Antibody Fv designs against an addiction module component from Hyphomicrobiales

Target sequence: MAKLSAAELEEAKLDPSTVFDRPQDVLSADGLSEADKRAILKRWEMDADALLRAGDEGMDEDAASGELVRAVRSALDKLDSK

Starting Fv, numbered sequentially along each chain: VH: QVQLVQSGAEVKKPGESVKVSCKASGYNFLLLRIHWVRQAPGQGLEWMGWIRALYGETQYNEKFKGRVTITADKSTSTAYMELSSLRSEDTAVYYCARPKRLAFYWGQGTTVTVSS VL: DIQMTQSPSSLSASVGDRVTITCKASQNIDNNLAWYQQKPGKAPKLLISSASSLESGVPSRFSGSGSGTDFTLTISSLQPEDFATYFCQQNKVFPITFGQGTKVEIK

Co-folded model of the target and the binder:
Amino acid sequence: MAKLSAAELEEAKLDPSTVFDRPQDVLSADGLSEADKRAILKRWEMDADALLRAGDEGMDEDAASGELVRAVRSALDKLDSK
Amino acid sequence: QVQLVQSGAEVKKPGESVKVSCKASGYNFLLLRIHWVRQAPGQGLEWMGWIRALYGETQYNEKFKGRVTITADKSTSTAYMELSSLRSEDTAVYYCARPKRLAFYWGQGTTVTVSS
Amino acid sequence: DIQMTQSPSSLSASVGDRVTITCKASQNIDNNLAWYQQKPGKAPKLLISSASSLESGVPSRFSGSGSGTDFTLTISSLQPEDFATYFCQQNKVFPITFGQGTKVEIK
Repeated sequence: MAKLSAAELEEAKLDPSTVFDRPQDVLSADGLSEADKRAILKRWEMDADALLRAGDEGMDEDAASGELVRAVRSALDKLDSK
Repeated sequence: QVQLVQSGAEVKKPGESVKVSCKASGYNFLLLRIHWVRQAPGQGLEWMGWIRALYGETQYNEKFKGRVTITADKSTSTAYMELSSLRSEDTAVYYCARPKRLAFYWGQGTTVTVSS
Repeated sequence: DIQMTQSPSSLSASVGDRVTITCKASQNIDNNLAWYQQKPGKAPKLLISSASSLESGVPSRFSGSGSGTDFTLTISSLQPEDFATYFCQQNKVFPITFGQGTKVEIK
């Protein structure tokens, strides 16, 4: 797991999916504080929720958005249970 | 994997506008951040700005003095870059790109020629 | 804005030569530097991210080093397909800026 630079950390907090492939990868990232991990996952949750509410009619849809929301919330739950 | 496919070459006269498209596939378009970068003949690369369609967020390079407008069409998964009040020095190849860990993966480029 | 200055602007080399290209940032960018290869008529192709991380599928003869303000791209044994222009890019702060490019020519 490659350590993030300060600039990559800021990118992750603004646009998590450009830095991490999956929400659970945030949990295992080296060199991140629990506060940083939470900030990244909360932003990802916000983005995933907004995506689900946007309901793009051409999309296939909402199954993929729902999976993302569940994955983010699962990662947040695991972070909280430590 | 994300693919970025751009519209075809354009020939314009000074004072006109050009609108270049960049269709994204292989990922949810609303989450993508799409950057625009241009390259004049024999010159280096010049960052123009970015858009993230989910929130309508944009950021522009001030060098373009408000001549650039970046927009997105959610229904077609397409970002657009419009450059107005064209000058001959705007002749360039225009690229869209997406970041991954801050590095860019590029579309194929669109040649815009501005001549009288 | 962070200025990125490459050296040299161009060079000529033979197949098998070791080629070194440098990139200097006008201020500290940590390791937030990428290297791209661009062939005529083609889009830039990512070679190196984070100053030294080799992109998947890029030949191991390419390597990057440096941090802070001084960075180097090395091609350990130049091949015929390495004729191209090489650009560095800082990605620490906006506006994102690029070096002016280094054209590598072969005889």

All structures and binding outcomes described here were computed, not measured.

1. The first design swapped light-chain N to Y at position 32, in CDR-L1, where the asparagine had hydrogen-bonded to target S5. Predicted binding was essentially unchanged from the starting design, which remained the baseline. The tyrosine rested against target A7, and heavy-chain Y27 gained contact with target S17. These new contacts may simply have offset the lost hydrogen bond.

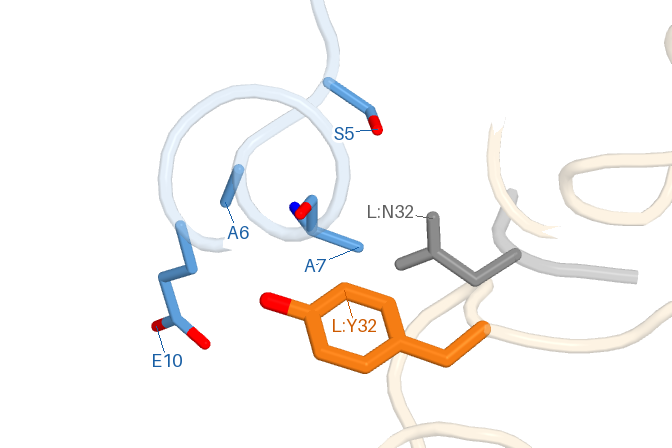
Light-chain N to Y at position 32 near target S5, A6, A7 and E10, with the old side chain in gray, the new one in orange and target residues in blue. In every panel, a dashed line is a polar contact in that particular model; the text follows the consensus of the predictions, so the two can differ.

2. Heavy-chain L54, in CDR-H2, lay against D47 and A50 on a target helix and was swapped for Y. Predicted affinity was far lower, and the swap was dropped. No reliable bound arrangement emerged, so the cause is uncertain, but a long, rigid aromatic side chain may not have fitted so close to the helix.

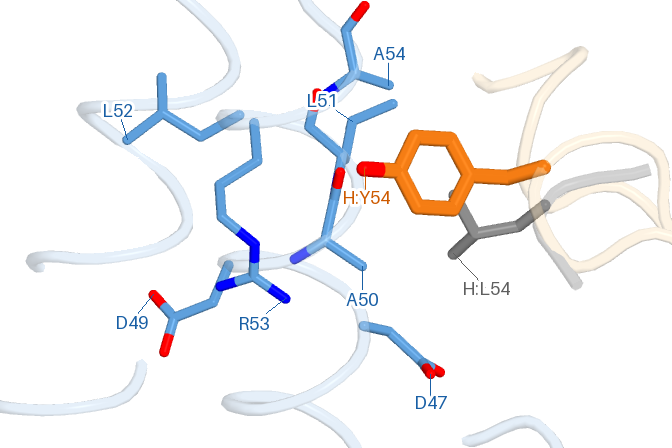
Heavy-chain L to Y at position 54, overlaid on the earlier design's pose, near target D47, A50, L51 and A54.

3. In CDR-H3, heavy-chain R to K at position 101 replaced a residue that formed a salt bridge with target E8, touched V19 and made a backbone-to-backbone hydrogen bond with T18. The design underperformed badly in silico and was set aside. Its complex could not be modelled with confidence. Since lysine keeps the positive charge, the site probably depended on arginine's reach or its flat guanidinium group, which can donate hydrogen bonds in several directions.

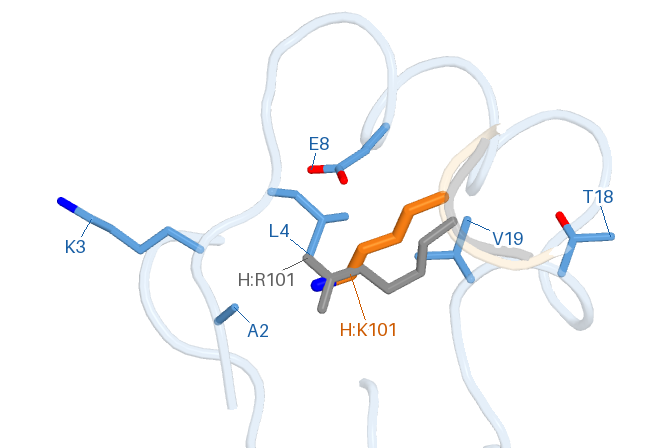
Heavy-chain R to K at position 101, with target E8, T18, V19 and nearby residues.

4. Next came heavy-chain R to N at position 52, in CDR-H2. The arginine had formed salt bridges with target D15 and D47 and a hydrogen bond to the L14 backbone, while sitting near the like-charged R43. Predicted binding was reduced, and the baseline stood. The new placement was too uncertain to interpret. A short, neutral asparagine presumably could not span the two aspartates, a loss that outweighed any relief from repulsion by R43.

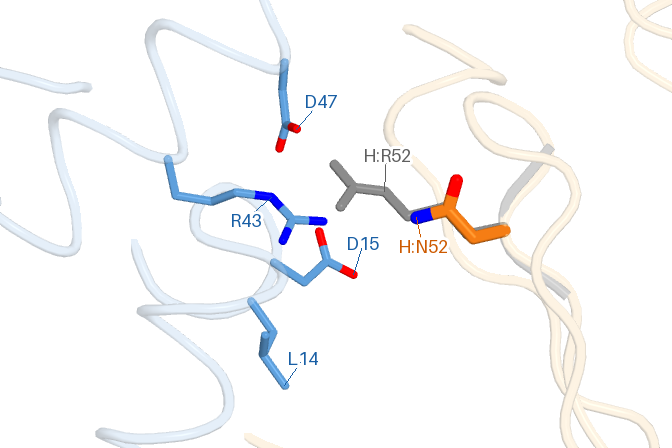
Heavy-chain R to N at position 52 among target L14, D15, R43 and D47.

5. This design combined heavy-chain L to V at position 54 with light-chain N to D at position 31, in CDR-L1. The leucine had contacted target D47 and A50, while the asparagine only grazed S5. Predicted affinity stayed about level, so neither swap was kept. The valine touched A50 alone, and the aspartate hydrogen-bonded to S5. Heavy-chain N28 lost contact with target L51, and heavy-chain Y55 no longer nestled against D47. The gains and losses may have balanced.

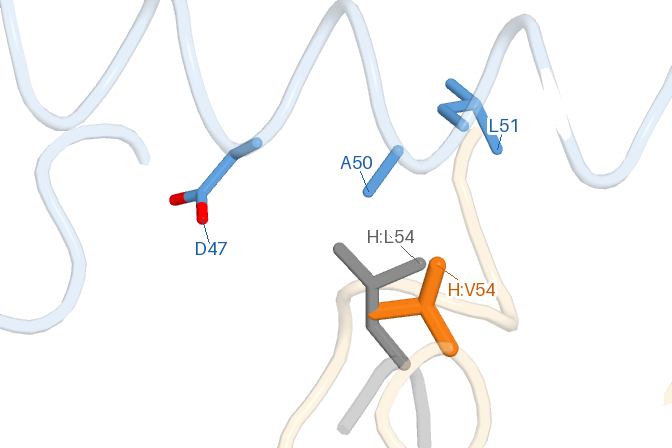
Heavy-chain L to V at position 54 beside target D47, A50 and L51.

6. Light-chain N to D at position 31 was then tested alone, replacing the asparagine that brushed target S5. Predicted binding was again about unchanged, and the baseline was retained. This time the aspartate made only glancing contact with S5. The position seemed indifferent to the added charge, which suggested that the valine in design 5 had also been roughly neutral.

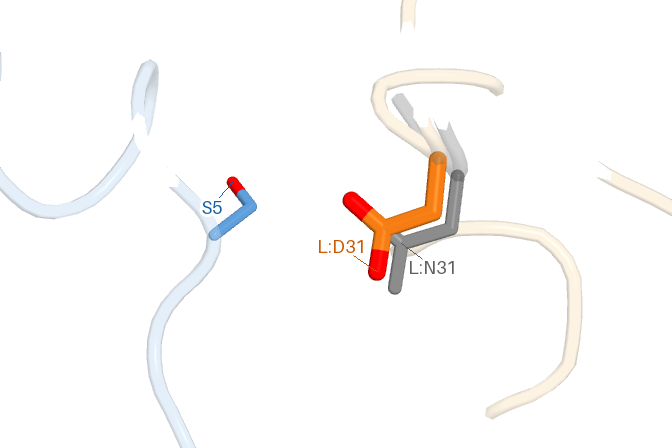
Light-chain N to D at position 31 next to target S5.

7. Heavy-chain L31, in CDR-H1, made a hydrophobic contact with target L51 and was swapped for I. A large reduction in predicted binding followed, and leucine was kept. The model gave no dependable binding geometry. Isoleucine matches leucine in size but branches closer to the backbone, so shape was the likely problem.

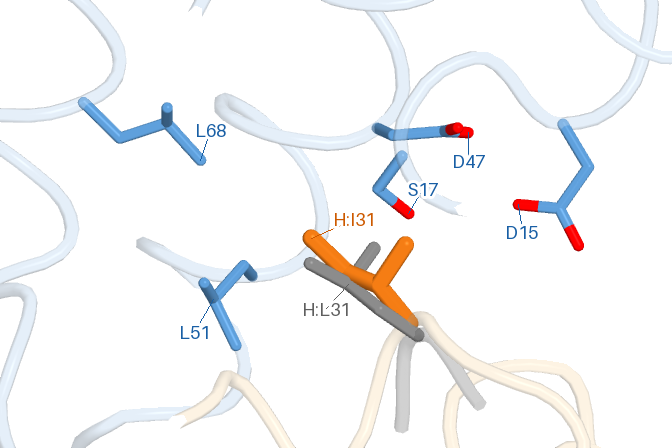
Heavy-chain L to I at position 31, with target D15, S17, D47, L51 and L68.

8. Also in CDR-H1, heavy-chain N to H at position 28 changed another residue that leaned on target L51. This design outperformed the baseline in silico and replaced it. The histidine kept the L51 contact and extended to A64 on another target helix, probably because its ring covered more nonpolar surface than the small amide had. Heavy-chain Y27 also met target S17, although that contact had appeared in design 1 without a net benefit.

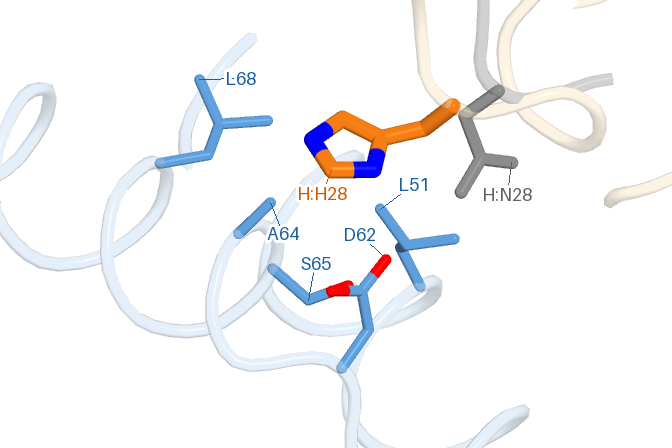
Heavy-chain N to H at position 28, with target L51, D62, A64, S65 and L68.

9. On the H28 baseline, heavy-chain L to F at position 30 altered a further CDR-H1 contact with target L51. Predicted affinity was much lower, and the swap was discarded. The phenylalanine still touched L51, but heavy-chain Y27 came away from target S17. The bulkier ring may have shifted the loop, though the contacts alone did not explain so large a drop.

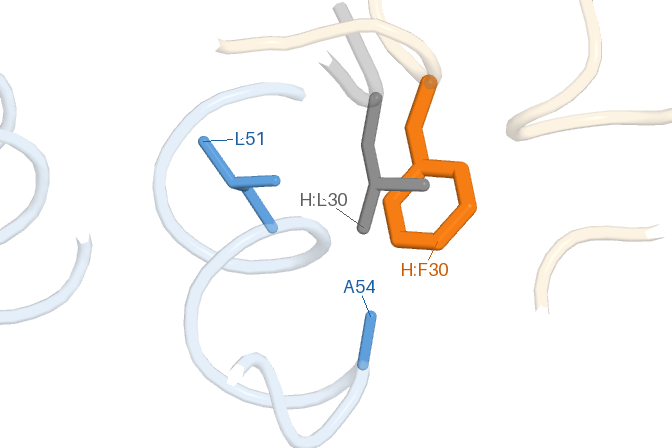
Heavy-chain L to F at position 30 near target L51 and A54.

10. The same heavy-chain L30, seated against target L51, was next swapped for I. Predicted binding was sharply reduced, leaving the baseline in place. No trustworthy complex was obtained. With both a larger side chain and an equally sized one disfavored, the position appeared to need leucine's particular shape as well as its hydrophobicity.

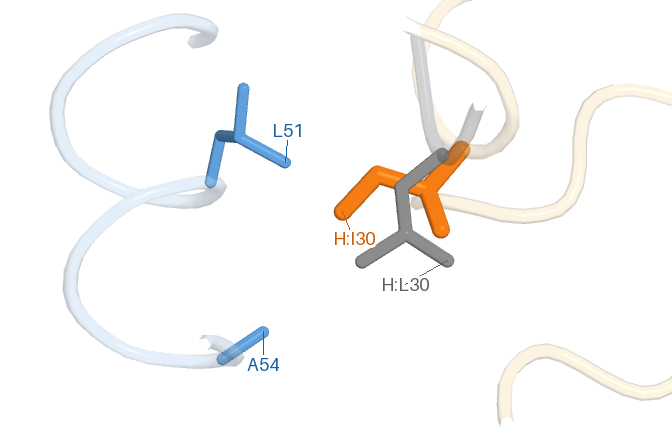
Heavy-chain L to I at position 30 near target L51 and A54.

11. Heavy-chain R to Q at position 33, in CDR-H1, removed an arginine that formed salt bridges with target E11 and D15. Predicted affinity was higher, and this became the baseline. The glutamine hydrogen-bonded to both acids and also touched T18. A smaller, neutral donor may have satisfied these partners with less crowding and a lower cost of shedding water, particularly as heavy-chain R52 already supplied a positive charge to D15.

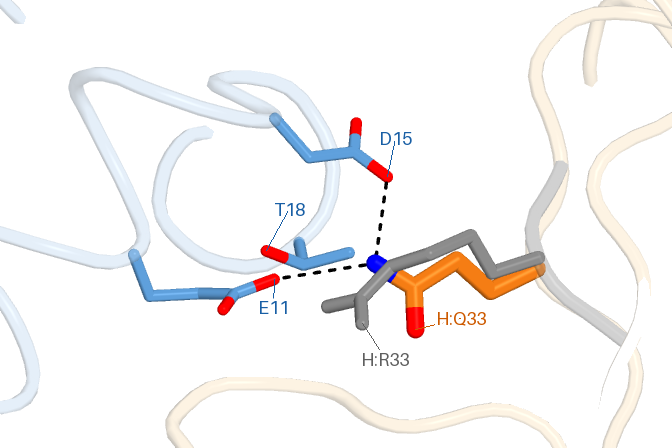
Heavy-chain R to Q at position 33, with target E11, D15 and T18.

12. With H28 and Q33 in place, heavy-chain L to V at position 54 was paired with light-chain N to A at position 32. The leucine had lain against target D47 and A50, and the asparagine by now only skimmed S5 and A7. Predicted binding was improved, and both swaps entered the baseline. The valine contacted A50, while the alanine was just within reach of A7. Light-chain N31 and S50 gained hydrogen bonds to target S5 and E8, respectively, and heavy-chain Q33 lost its contact with T18. The smaller side chains may have let the light chain settle closer, but neither swap was tested alone, so neither could be given the credit.

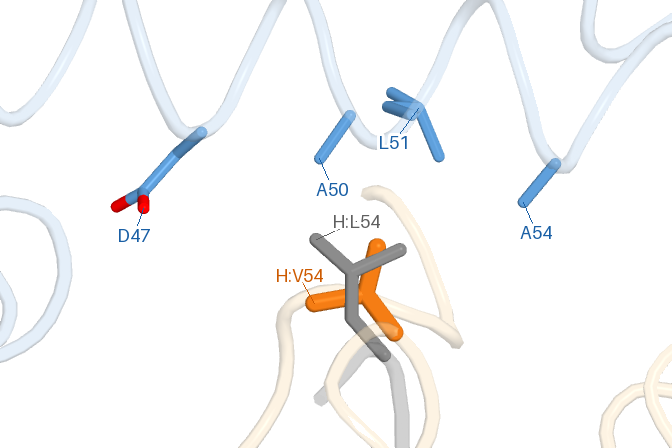
Heavy-chain L to V at position 54, with target D47, A50, L51 and A54.

13. Heavy-chain L to M at position 31 changed a side chain that now contacted both D47 and L51 of the target. The design underperformed the baseline by a wide margin in silico and was not kept. The methionine retained those contacts and reached L68. However, hydrogen bonds disappeared between heavy-chain Y27 and target W44, and between heavy-chain K100 and the backbone of target S17 and F20. The longer side chain may have pushed its neighbors out of position. As with isoleucine, hydrophobicity alone did not seem to suffice.

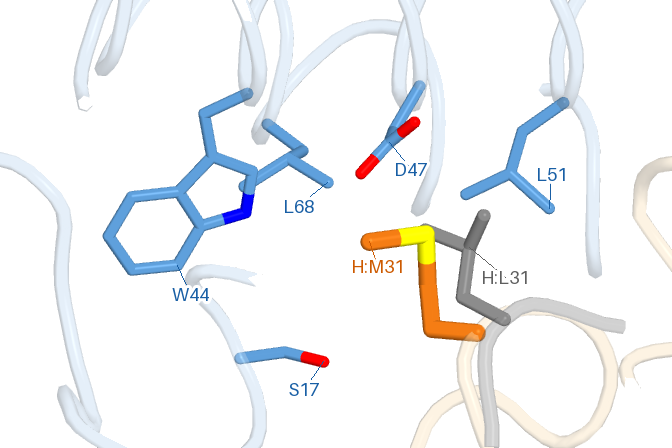
Heavy-chain L to M at position 31, with target S17, W44, D47, L51 and L68.

14. In CDR-H2, heavy-chain Y55 hydrogen-bonded to target D47 and lay across D47 and A50. Swapping it for Q gave far lower predicted affinity, so the tyrosine stayed. The glutamine scarcely reached D47. Heavy-chain V54 lost target A50, and heavy-chain Y27 lost both S17 and W44. The ring had probably braced the Fv against the helix in a way that a flexible amide could not.

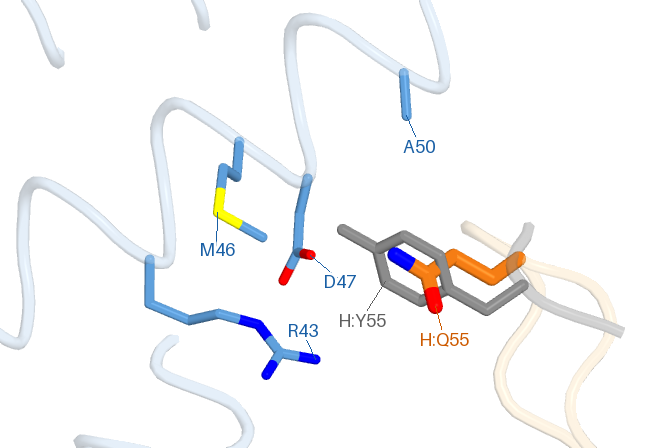
Heavy-chain Y to Q at position 55, with target R43, M46, D47 and A50.

15. Light-chain D to N at position 30, in CDR-L1, neutralized a residue in marginal contact with target A7. Predicted binding was effectively unchanged, and the swap was not adopted. The asparagine had no consistent target partner, and heavy-chain R101 lost contact with target M1. Charge at this edge of the interface appeared to matter little.

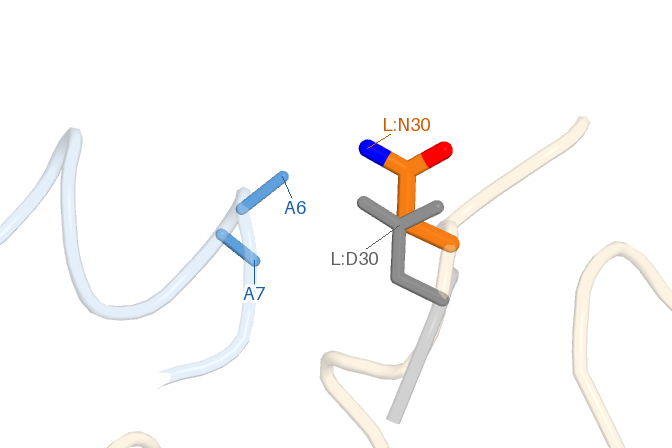
Light-chain D to N at position 30 near target A6 and A7.

The best overall was design 12, which carried heavy-chain H28, Q33 and V54 and light-chain A32. Its interface was modelled with confidence, and its predicted affinity was far higher than that of the starting design.

Final Fv: VH: QVQLVQSGAEVKKPGESVKVSCKASGYHFLLLQIHWVRQAPGQGLEWMGWIRAVYGETQYNEKFKGRVTITADKSTSTAYMELSSLRSEDTAVYYCARPKRLAFYWGQGTTVTVSS VL: DIQMTQSPSSLSASVGDRVTITCKASQNIDNALAWYQQKPGKAPKLLISSASSLESGVPSRFSGSGSGTDFTLTISSLQPEDFATYFCQQNKVFPITFGQGTKVEIK

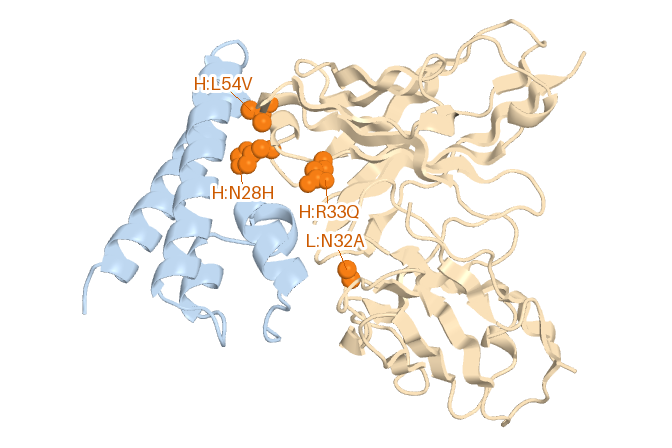
The whole final complex, with the target in pale blue, the Fv in pale orange and the side chains that differ from the start as orange spheres.

For this target, the predictions favored an interface carried mainly by the heavy chain. Around target L51, they favored leucine at heavy-chain positions 30 and 31 and a histidine at 28 that also reached A64. Along target D47 and A50, they favored heavy-chain Y55 for its ring and hydroxyl, beside an aliphatic valine or leucine at 54.

The target's acidic residues called for different partners. Arginine was preferred at heavy-chain 52, bridging D15 and D47, and at 101, facing E8, whereas neutral glutamine suited position 33, beside E11 and D15. Heavy-chain Y27, K74, R98, K100 and L102 also made modelled contacts, including a salt bridge from K100 to target D21, but were never varied. Light-chain positions 30 to 32 were tolerant, with alanine at 32 favored only in combination with heavy-chain V54.

In the heavy chain, the predictions argued against aromatic bulk at 30 or 54, loss of the ring at 55, and a short neutral residue at 52. They also disfavored seemingly conservative swaps at the core: isoleucine at 30 or 31, methionine at 31 and lysine at 101.